# Side-chain swaps in a minibinder against a DUF3291 protein

The target is a DUF3291 domain-containing protein from Alphaproteobacteria.

Target sequence: MAIVSITRFRLRSVRFVPLFYIHAHRIIAQIRKAEGHLAGAVRREGDLAYWTVTVWRDAIAMQAFAASGAHRSAMPHLQDWCSEAGMVRWVQEGSDLPDWAQAAHRLQHEGRASTLRHPGPRHAGHTYPAPPEGYDMRF

Starting binder sequence: MLNLSEYDKEELFFLALVYRALLEMNGFEVEDDGVSYDDINLKKLTPESIEEMKVIIAEYRKAIRELRQ

Backbone model:
Amino acid sequence: MAIVSITRFRLRSVRFVPLFYIHAHRIIAQIRKAEGHLAGAVRREGDLAYWTVTVWRDAIAMQAFAASGAHRSAMPHLQDWCSEAGMVRWVQEGSDLPDWAQAAHRLQHEGRASTLRHPGPRHAGHTYPAPPEGYDMRF
Amino acid sequence: MLNLSEYDKEELFFLALVYRALLEMNGFEVEDDGVSYDDINLKKLTPESIEEMKVIIAEYRKAIRELRQ
Repeated sequence: MAIVSITRFRLRSVRFVPLFYIHAHRIIAQIRKAEGHLAGAVRREGDLAYWTVTVWRDAIAMQAFAASGAHRSAMPHLQDWCSEAGMVRWVQEGSDLPDWAQAAHRLQHEGRASTLRHPGPRHAGHTYPAPPEGYDMRF
Repeated sequence: MLNLSEYDKEELFFLALVYRALLEMNGFEVEDDGVSYDDINLKKLTPESIEEMKVIIAEYRKAIRELRQ
């Protein structure tokens, strides 16, 4: 069994994009070395919004990653930079990445809105269409 | 001075993101989507913003190197 974690967020301004990209790359470097990480991908939705998926052996591994390193350092910035941020987690058989339609459906029905300093009008509902067809950056 | 010919396509895409960020911070209206490195016009930026671009691209390169290790 594996744990899937989905995060979908939108930056509130283009001014945050360069530093977001730097943080994202450092987080991916951390994830690639993290004990218990099985698979991951990022999809750019457009309009400053991004979808991420990570798959973990268990919750202990996922929480250890989330509470440390580059990920911990980035979280206060993302809380300030984002107008929307939703997350959902579930347990599945195997380590395969879910498709984005499944991610959007679960986010809507089982997910929650993360805490943000500047939430936008669509933030509380955490309901978004699946991202359009595009390239997934795997990690 | 920032010489765009020194950068590969991925780096130029990142520099386009930095350029758009600096334009918005300086009061220019910027679209939320549609990034092209062909649109970079360094004449629209102050010398201070150009120095900031240099710092930011160096940090980006460092992050990419760490990712590839």

Every structure and binding outcome here is a computed prediction; nothing was measured.

## Step 1: D33L and L67F

For D33L with L67F, the model predicts greatly impaired binding. The binder's loop residue Asp33 starts in a salt bridge with target Arg44, while Leu67, in its second helix, rests against target Ile28, Ala29 and Arg32. Lost charge pairing or added bulk could be responsible, but the variant has no reliable placement to inspect.

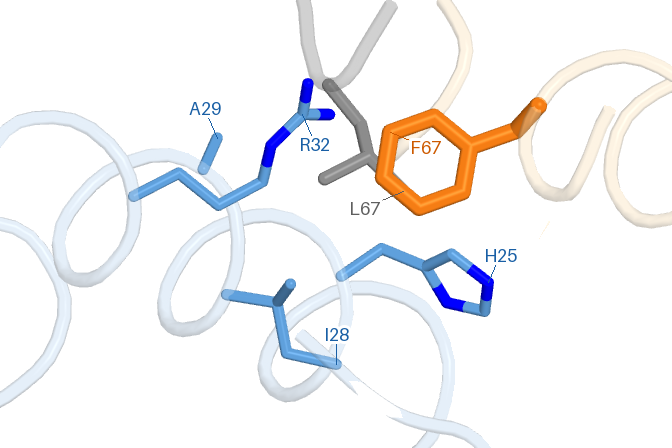
L67F overlaid on the earlier pose, with the old side chain gray, the new one orange, and target His25, Ile28, Ala29 and Arg32 blue. In every panel, a dashed line is a polar contact in that particular model; the text follows the consensus of the predictions, so the two can differ.

## Step 2: F13V and E66D

Bearing F13V and E66D, the binder is predicted to bind far less strongly, and no convincing complex emerges. Phe13, in the first helix, originally lies against target Tyr21, whereas Glu66 only grazes target Arg26 and Ala29. Valine may leave the tyrosine uncovered, though either shortened side chain could matter.

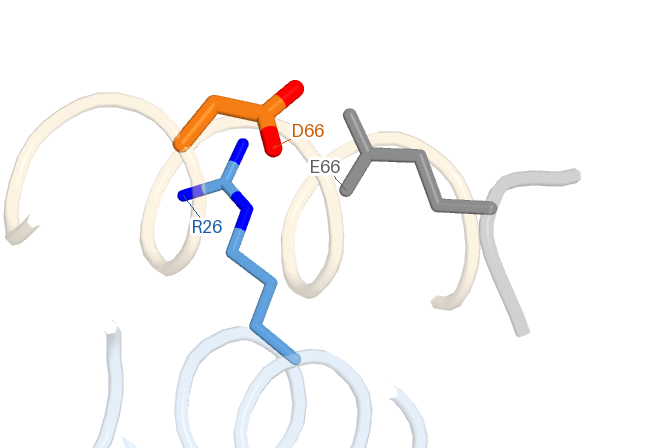
E66D overlaid on the earlier pose, near target Arg26.

## Step 3: I64F

The I64F variant underperforms the working design in predicted binding. Like isoleucine, phenylalanine at this second-helix position meets target His25, and binder Tyr60 now touches that histidine too. The contacts do not explain the decline, although the ring may fit awkwardly.

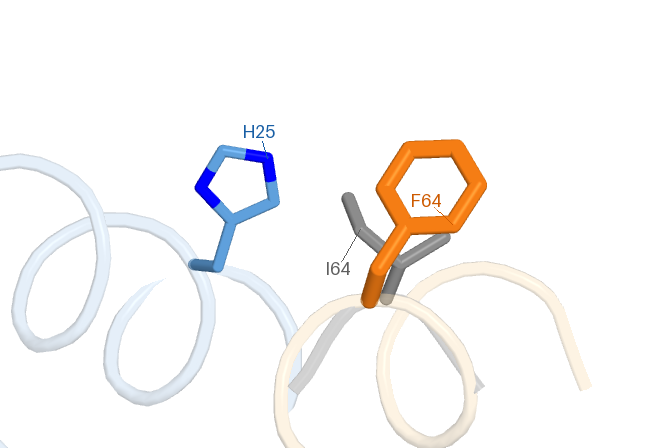
I64F beside target His25.

## Step 4: Y37E

Engineered into the working design, Y37E tightens predicted binding and is carried forward. Neither side chain at this loop position makes lasting contact with the target, and binder Val30 loses its contact with target Val14. The benefit is presumably indirect, perhaps through loop shape or overall charge.

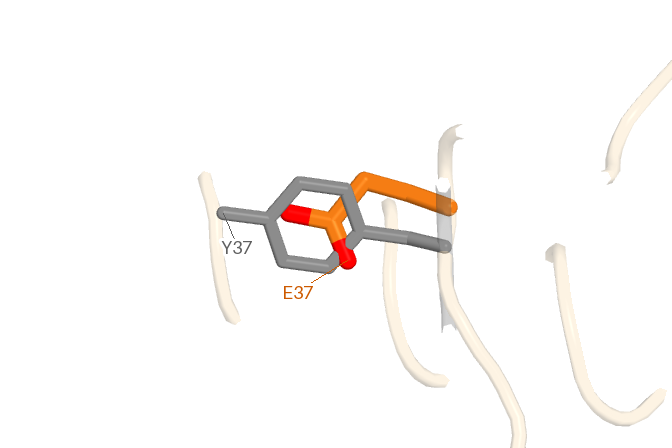
Y37E, with no target residue close enough to draw.

## Step 5: A63V and I64A

When A63V and I64A are modeled, the complex is greatly destabilized, leaving no trustworthy arrangement. In the working design, binder Ala63 sits against target Arg26 and Ile64 against target His25. Branched valine might crowd one spot while alanine leaves a gap at the other.

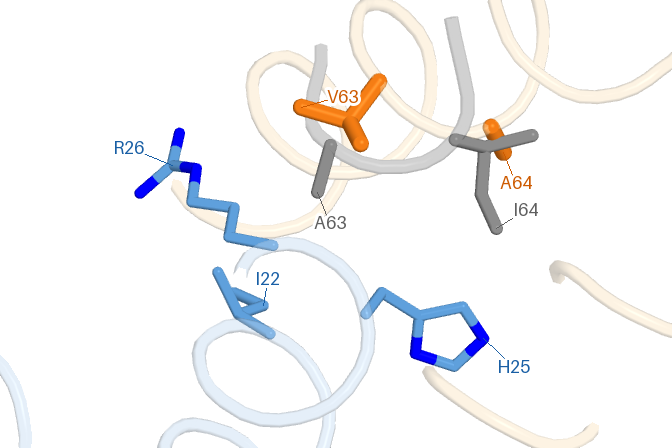
A63V and I64A overlaid on the earlier pose, near target Ile22, His25 and Arg26.

## Step 6: E24T and Y60H

The prediction for E24T with Y60H is severely impaired binding, with no dependable placement. Glu24, in the first helix, hydrogen-bonds to target Ser13, touches Val14 and forms a salt bridge with Arg15; threonine lacks its charge and reach. Histidine also offers target Ile22 less nonpolar surface than the second helix's Tyr60. Either loss could contribute.

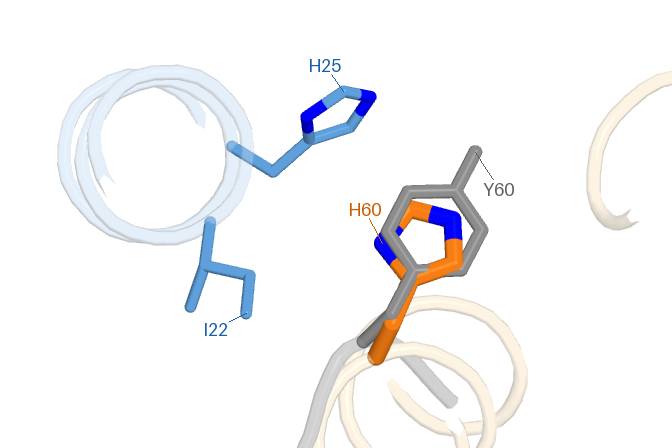
Y60H overlaid on the earlier pose, near target Ile22 and His25.

## Step 7: D33E and I64V

With D33E and I64V, the binder is expected to bind more strongly, and both swaps join the working design. Asp33 has no persistent target contact by this stage, but the longer glutamate reaches target Gly46 and hydrogen-bonds to the backbone of Asp47. Binder Asp32 also gains contact with target Leu48.

Meanwhile, Val64 only brushes target His25, and binder Ala63 and Glu66 lose their packing and salt bridge, respectively, with target Arg26. Better loop contact is a plausible explanation, but neither swap is tested alone.

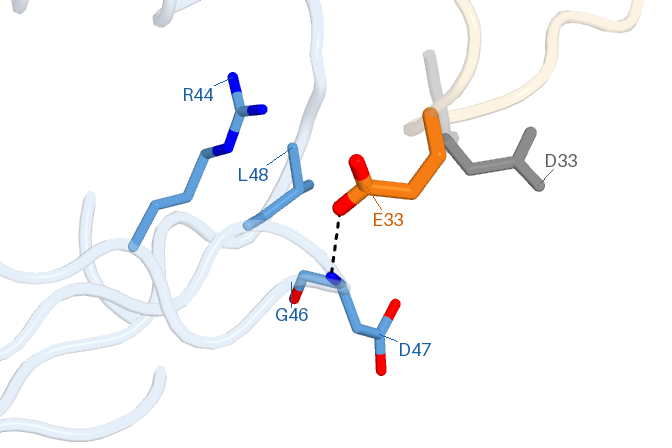
D33E near target Arg44, Gly46, Asp47 and Leu48.

## Step 8: E24D and A63F

The variant with E24D and A63F falls far below the working design in predicted binding and cannot be placed reliably. Aspartate keeps Glu24's charge but may not reach target Ser13 and Arg15. Phenylalanine adds bulk where Ala63 skims target Ile22, His25 and Arg26. The two effects cannot be separated.

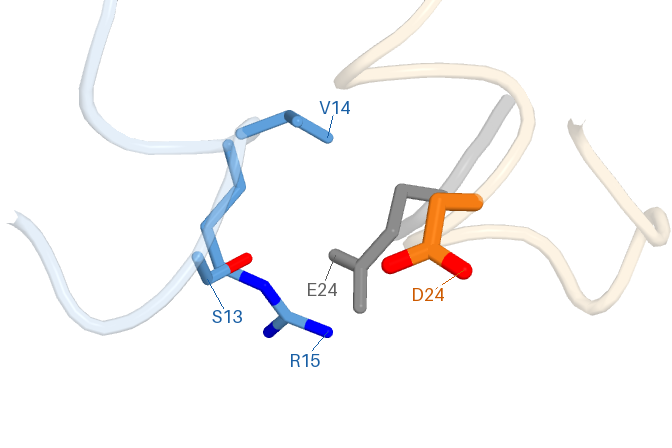
E24D overlaid on the earlier pose, near target Ser13, Val14 and Arg15.

## Step 9: Y60V and L67Q

Introducing Y60V and L67Q sharply loosens predicted binding, and the binder docks differently. Position 60 moves from target Ile22 to Pro18. Position 67 trades packing against target His25, Ile28, Ala29 and Arg32 for a hydrogen bond to Arg26. That bond apparently cannot make up for the original packing.

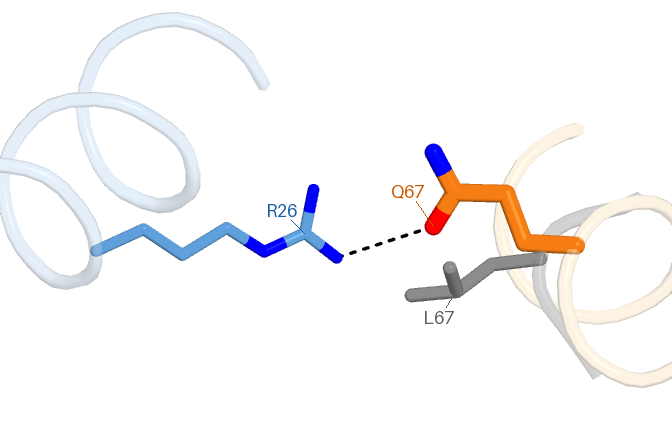
L67Q near target Arg26, with the old binder overlaid on the new pose.

## Step 10: E33L and E66M

Modeling E33L with E66M gives a much less stable complex of uncertain geometry. Leucine cannot reproduce Glu33's side-chain hydrogen bond to the target's Asp47 backbone, and methionine removes a negative charge near target Arg26. Leucine at 33 has now appeared in two poorly scoring pairs, which is suggestive without isolating it.

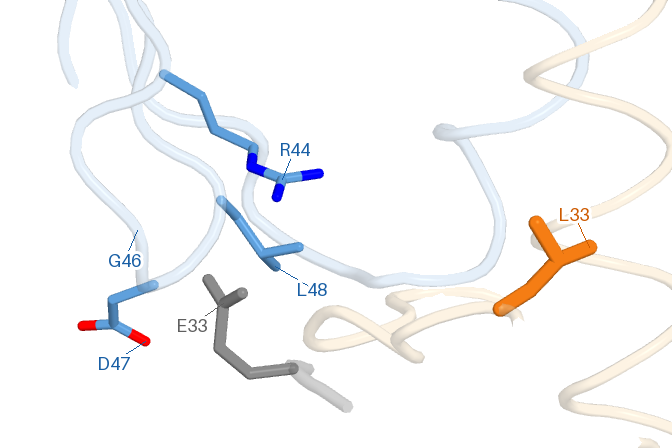
E33L overlaid on the earlier pose, near target Arg44, Gly46, Asp47 and Leu48.

## Step 11: D32E

Model output for D32E shows essentially unaltered binding, and the swap is not kept here. Both acids at this loop position lie against target Val14 and Leu48, and both sit near the like charge of target Asp47. The extra length changes little.

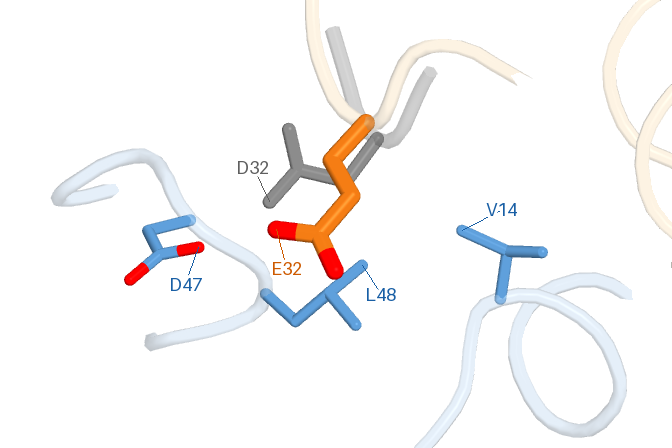
D32E beside target Val14, Asp47 and Leu48.

## Step 12: F14Q and M25Q

Carrying F14Q and M25Q, the binder is predicted to bind much less strongly and adopts another orientation. In the first helix, Phe14 had covered target Pro18, Tyr21 and Ile22, and Met25 had leaned on target Arg15. Neither glutamine holds a lasting contact, suggesting that polar amides are poor substitutes on this largely greasy surface.

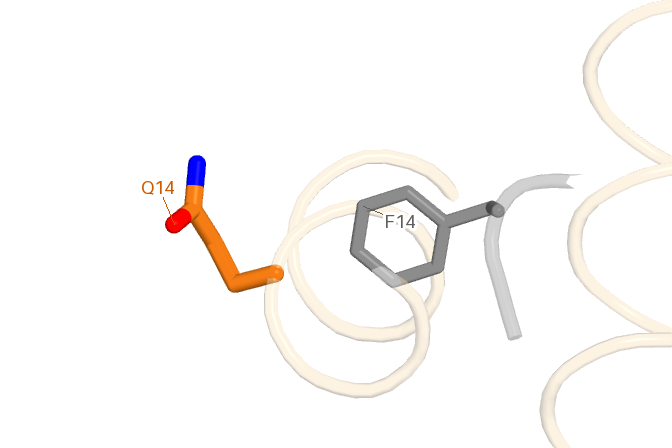
F14Q with the old binder overlaid on the new pose and no target residue close enough to draw.

## Step 13: L17F and Y60P

Predicted binding for L17F with Y60P trails the working design by a wide margin, and no credible complex forms. Binder Leu17 normally fits against target Val17 and Tyr21, where a ring may be too large. Proline removes Tyr60's cover of target Ile22 and can distort a helix. Either could be enough.

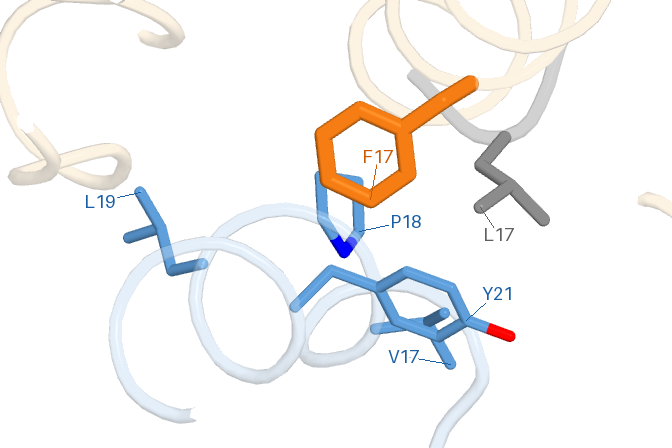
L17F overlaid on the earlier pose, near target Val17, Pro18, Leu19 and Tyr21.

## Step 14: A21S

Placed in the working design, A21S greatly loosens predicted binding. Ala21, in the first helix, nestles against target Arg15 and Pro18. Serine keeps those contacts and adds a hydrogen bond to the Arg15 backbone, so the contacts alone do not explain the drop. Burying a hydroxyl may cost more than the bond repays, and serine favors helices less than alanine does.

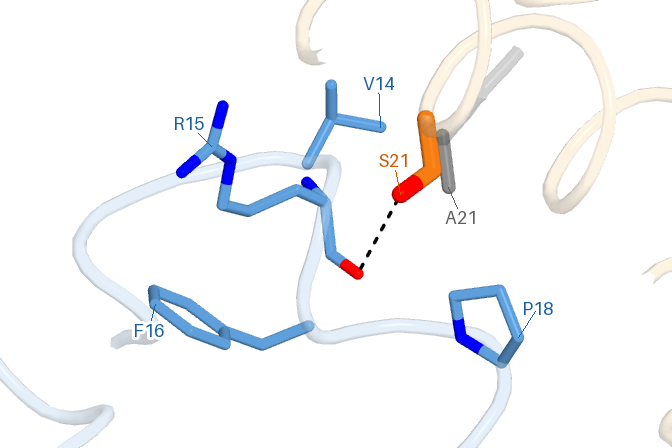
A21S beside target Val14, Arg15, Phe16 and Pro18.

## Step 15: I56L

When I56L is modeled, the complex is destabilized. Ile56, in the second helix, lightly touches target Pro18 and Ile22, whereas leucine settles against target Leu19. Binder Glu33 loses its hydrogen bond to the target's Asp47 backbone, and binder Asp32 no longer sits close to Asp47. A local change in shape may therefore shift the distant loop.

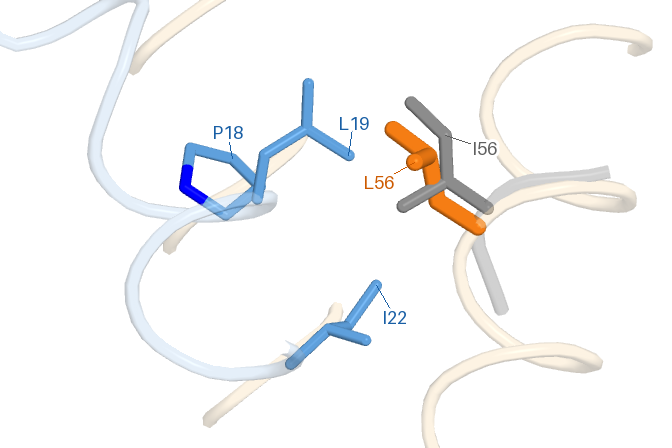
I56L near target Pro18, Leu19 and Ile22.

## Step 16: D32E and L67A

For D32E with L67A, the model predicts improved binding, and both swaps are kept. Ala67 still meets target His25, Ile28 and Ala29, and a backbone hydrogen bond to Arg32 replaces leucine's packing there. Glu32 retains target Val14 and Leu48 while escaping the like charge of Asp47. Binder Arg20 gains a salt bridge with Asp47, although Glu33 now lies near that negative charge.

Because D32E alone changed little, the gain probably comes from L67A or the combination. The smaller residue may let the helix settle closer.

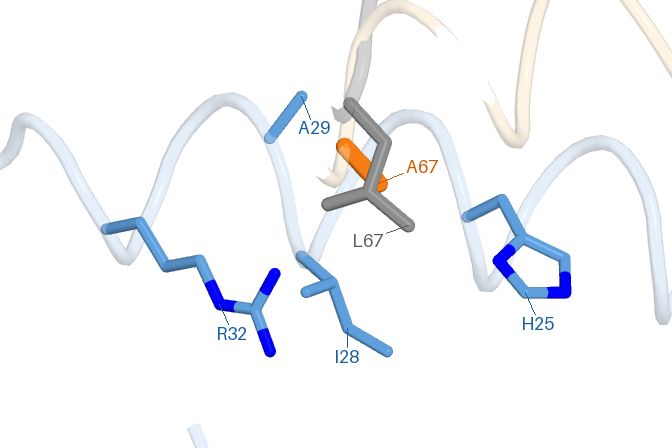
L67A beside target His25, Ile28, Ala29 and Arg32.

## The final design

The best design carries D32E, D33E, Y37E, I64V and L67A. Its predicted binding is far better than the starting design's, and its interface is modeled with confidence.

Final binder sequence: MLNLSEYDKEELFFLALVYRALLEMNGFEVEEEGVSEDDINLKKLTPESIEEMKVIIAEYRKAVREARQ

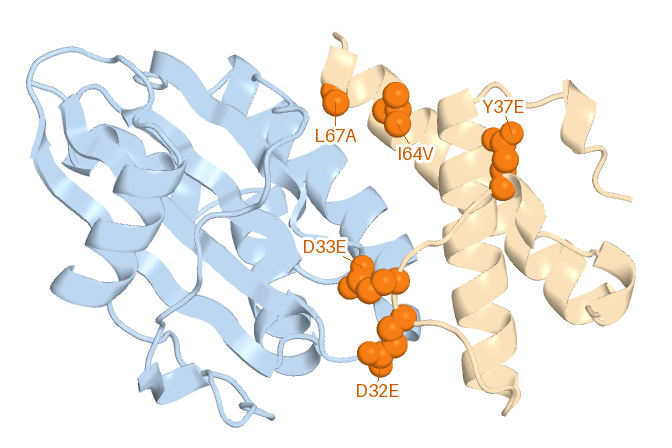
The final complex, with the target pale blue, the binder pale orange and the changed side chains as orange spheres.

## What this target wants from a binder

The predictions favor nonpolar cover for target Val17, Pro18, Tyr21 and Ile22, supplied by binder Phe14, Leu17, Val18 and Tyr60. Small alanine suits binder position 21, against target Arg15 and Pro18, and isoleucine is preferred to leucine at 56. Along target His25, Ile28 and Ala29, the favored design uses compact side chains, Val64 and Ala67.

Charged partners surround this core. Binder Glu24 pairs with target Arg15, which Met25 also leans on, Glu59 pairs with target Arg26, and Arg20 with target Asp47. In the binder's loop, Glu32 rests on target Val14 and Leu48, Glu33 reaches the Asp47 backbone, and the backbones of Gly34 and Val35 also bond to Asp47. Glutamate is favored over tyrosine at 37 despite making no steady contact.

Single swaps argue against serine at 21, leucine at 56 and phenylalanine at 64. Paired swaps, less conclusively, argue against shortening Glu24, replacing Tyr60, placing leucine at 33, enlarging positions 17, 63 or 67, shrinking Phe13, and putting glutamine at 14, 25 or 67.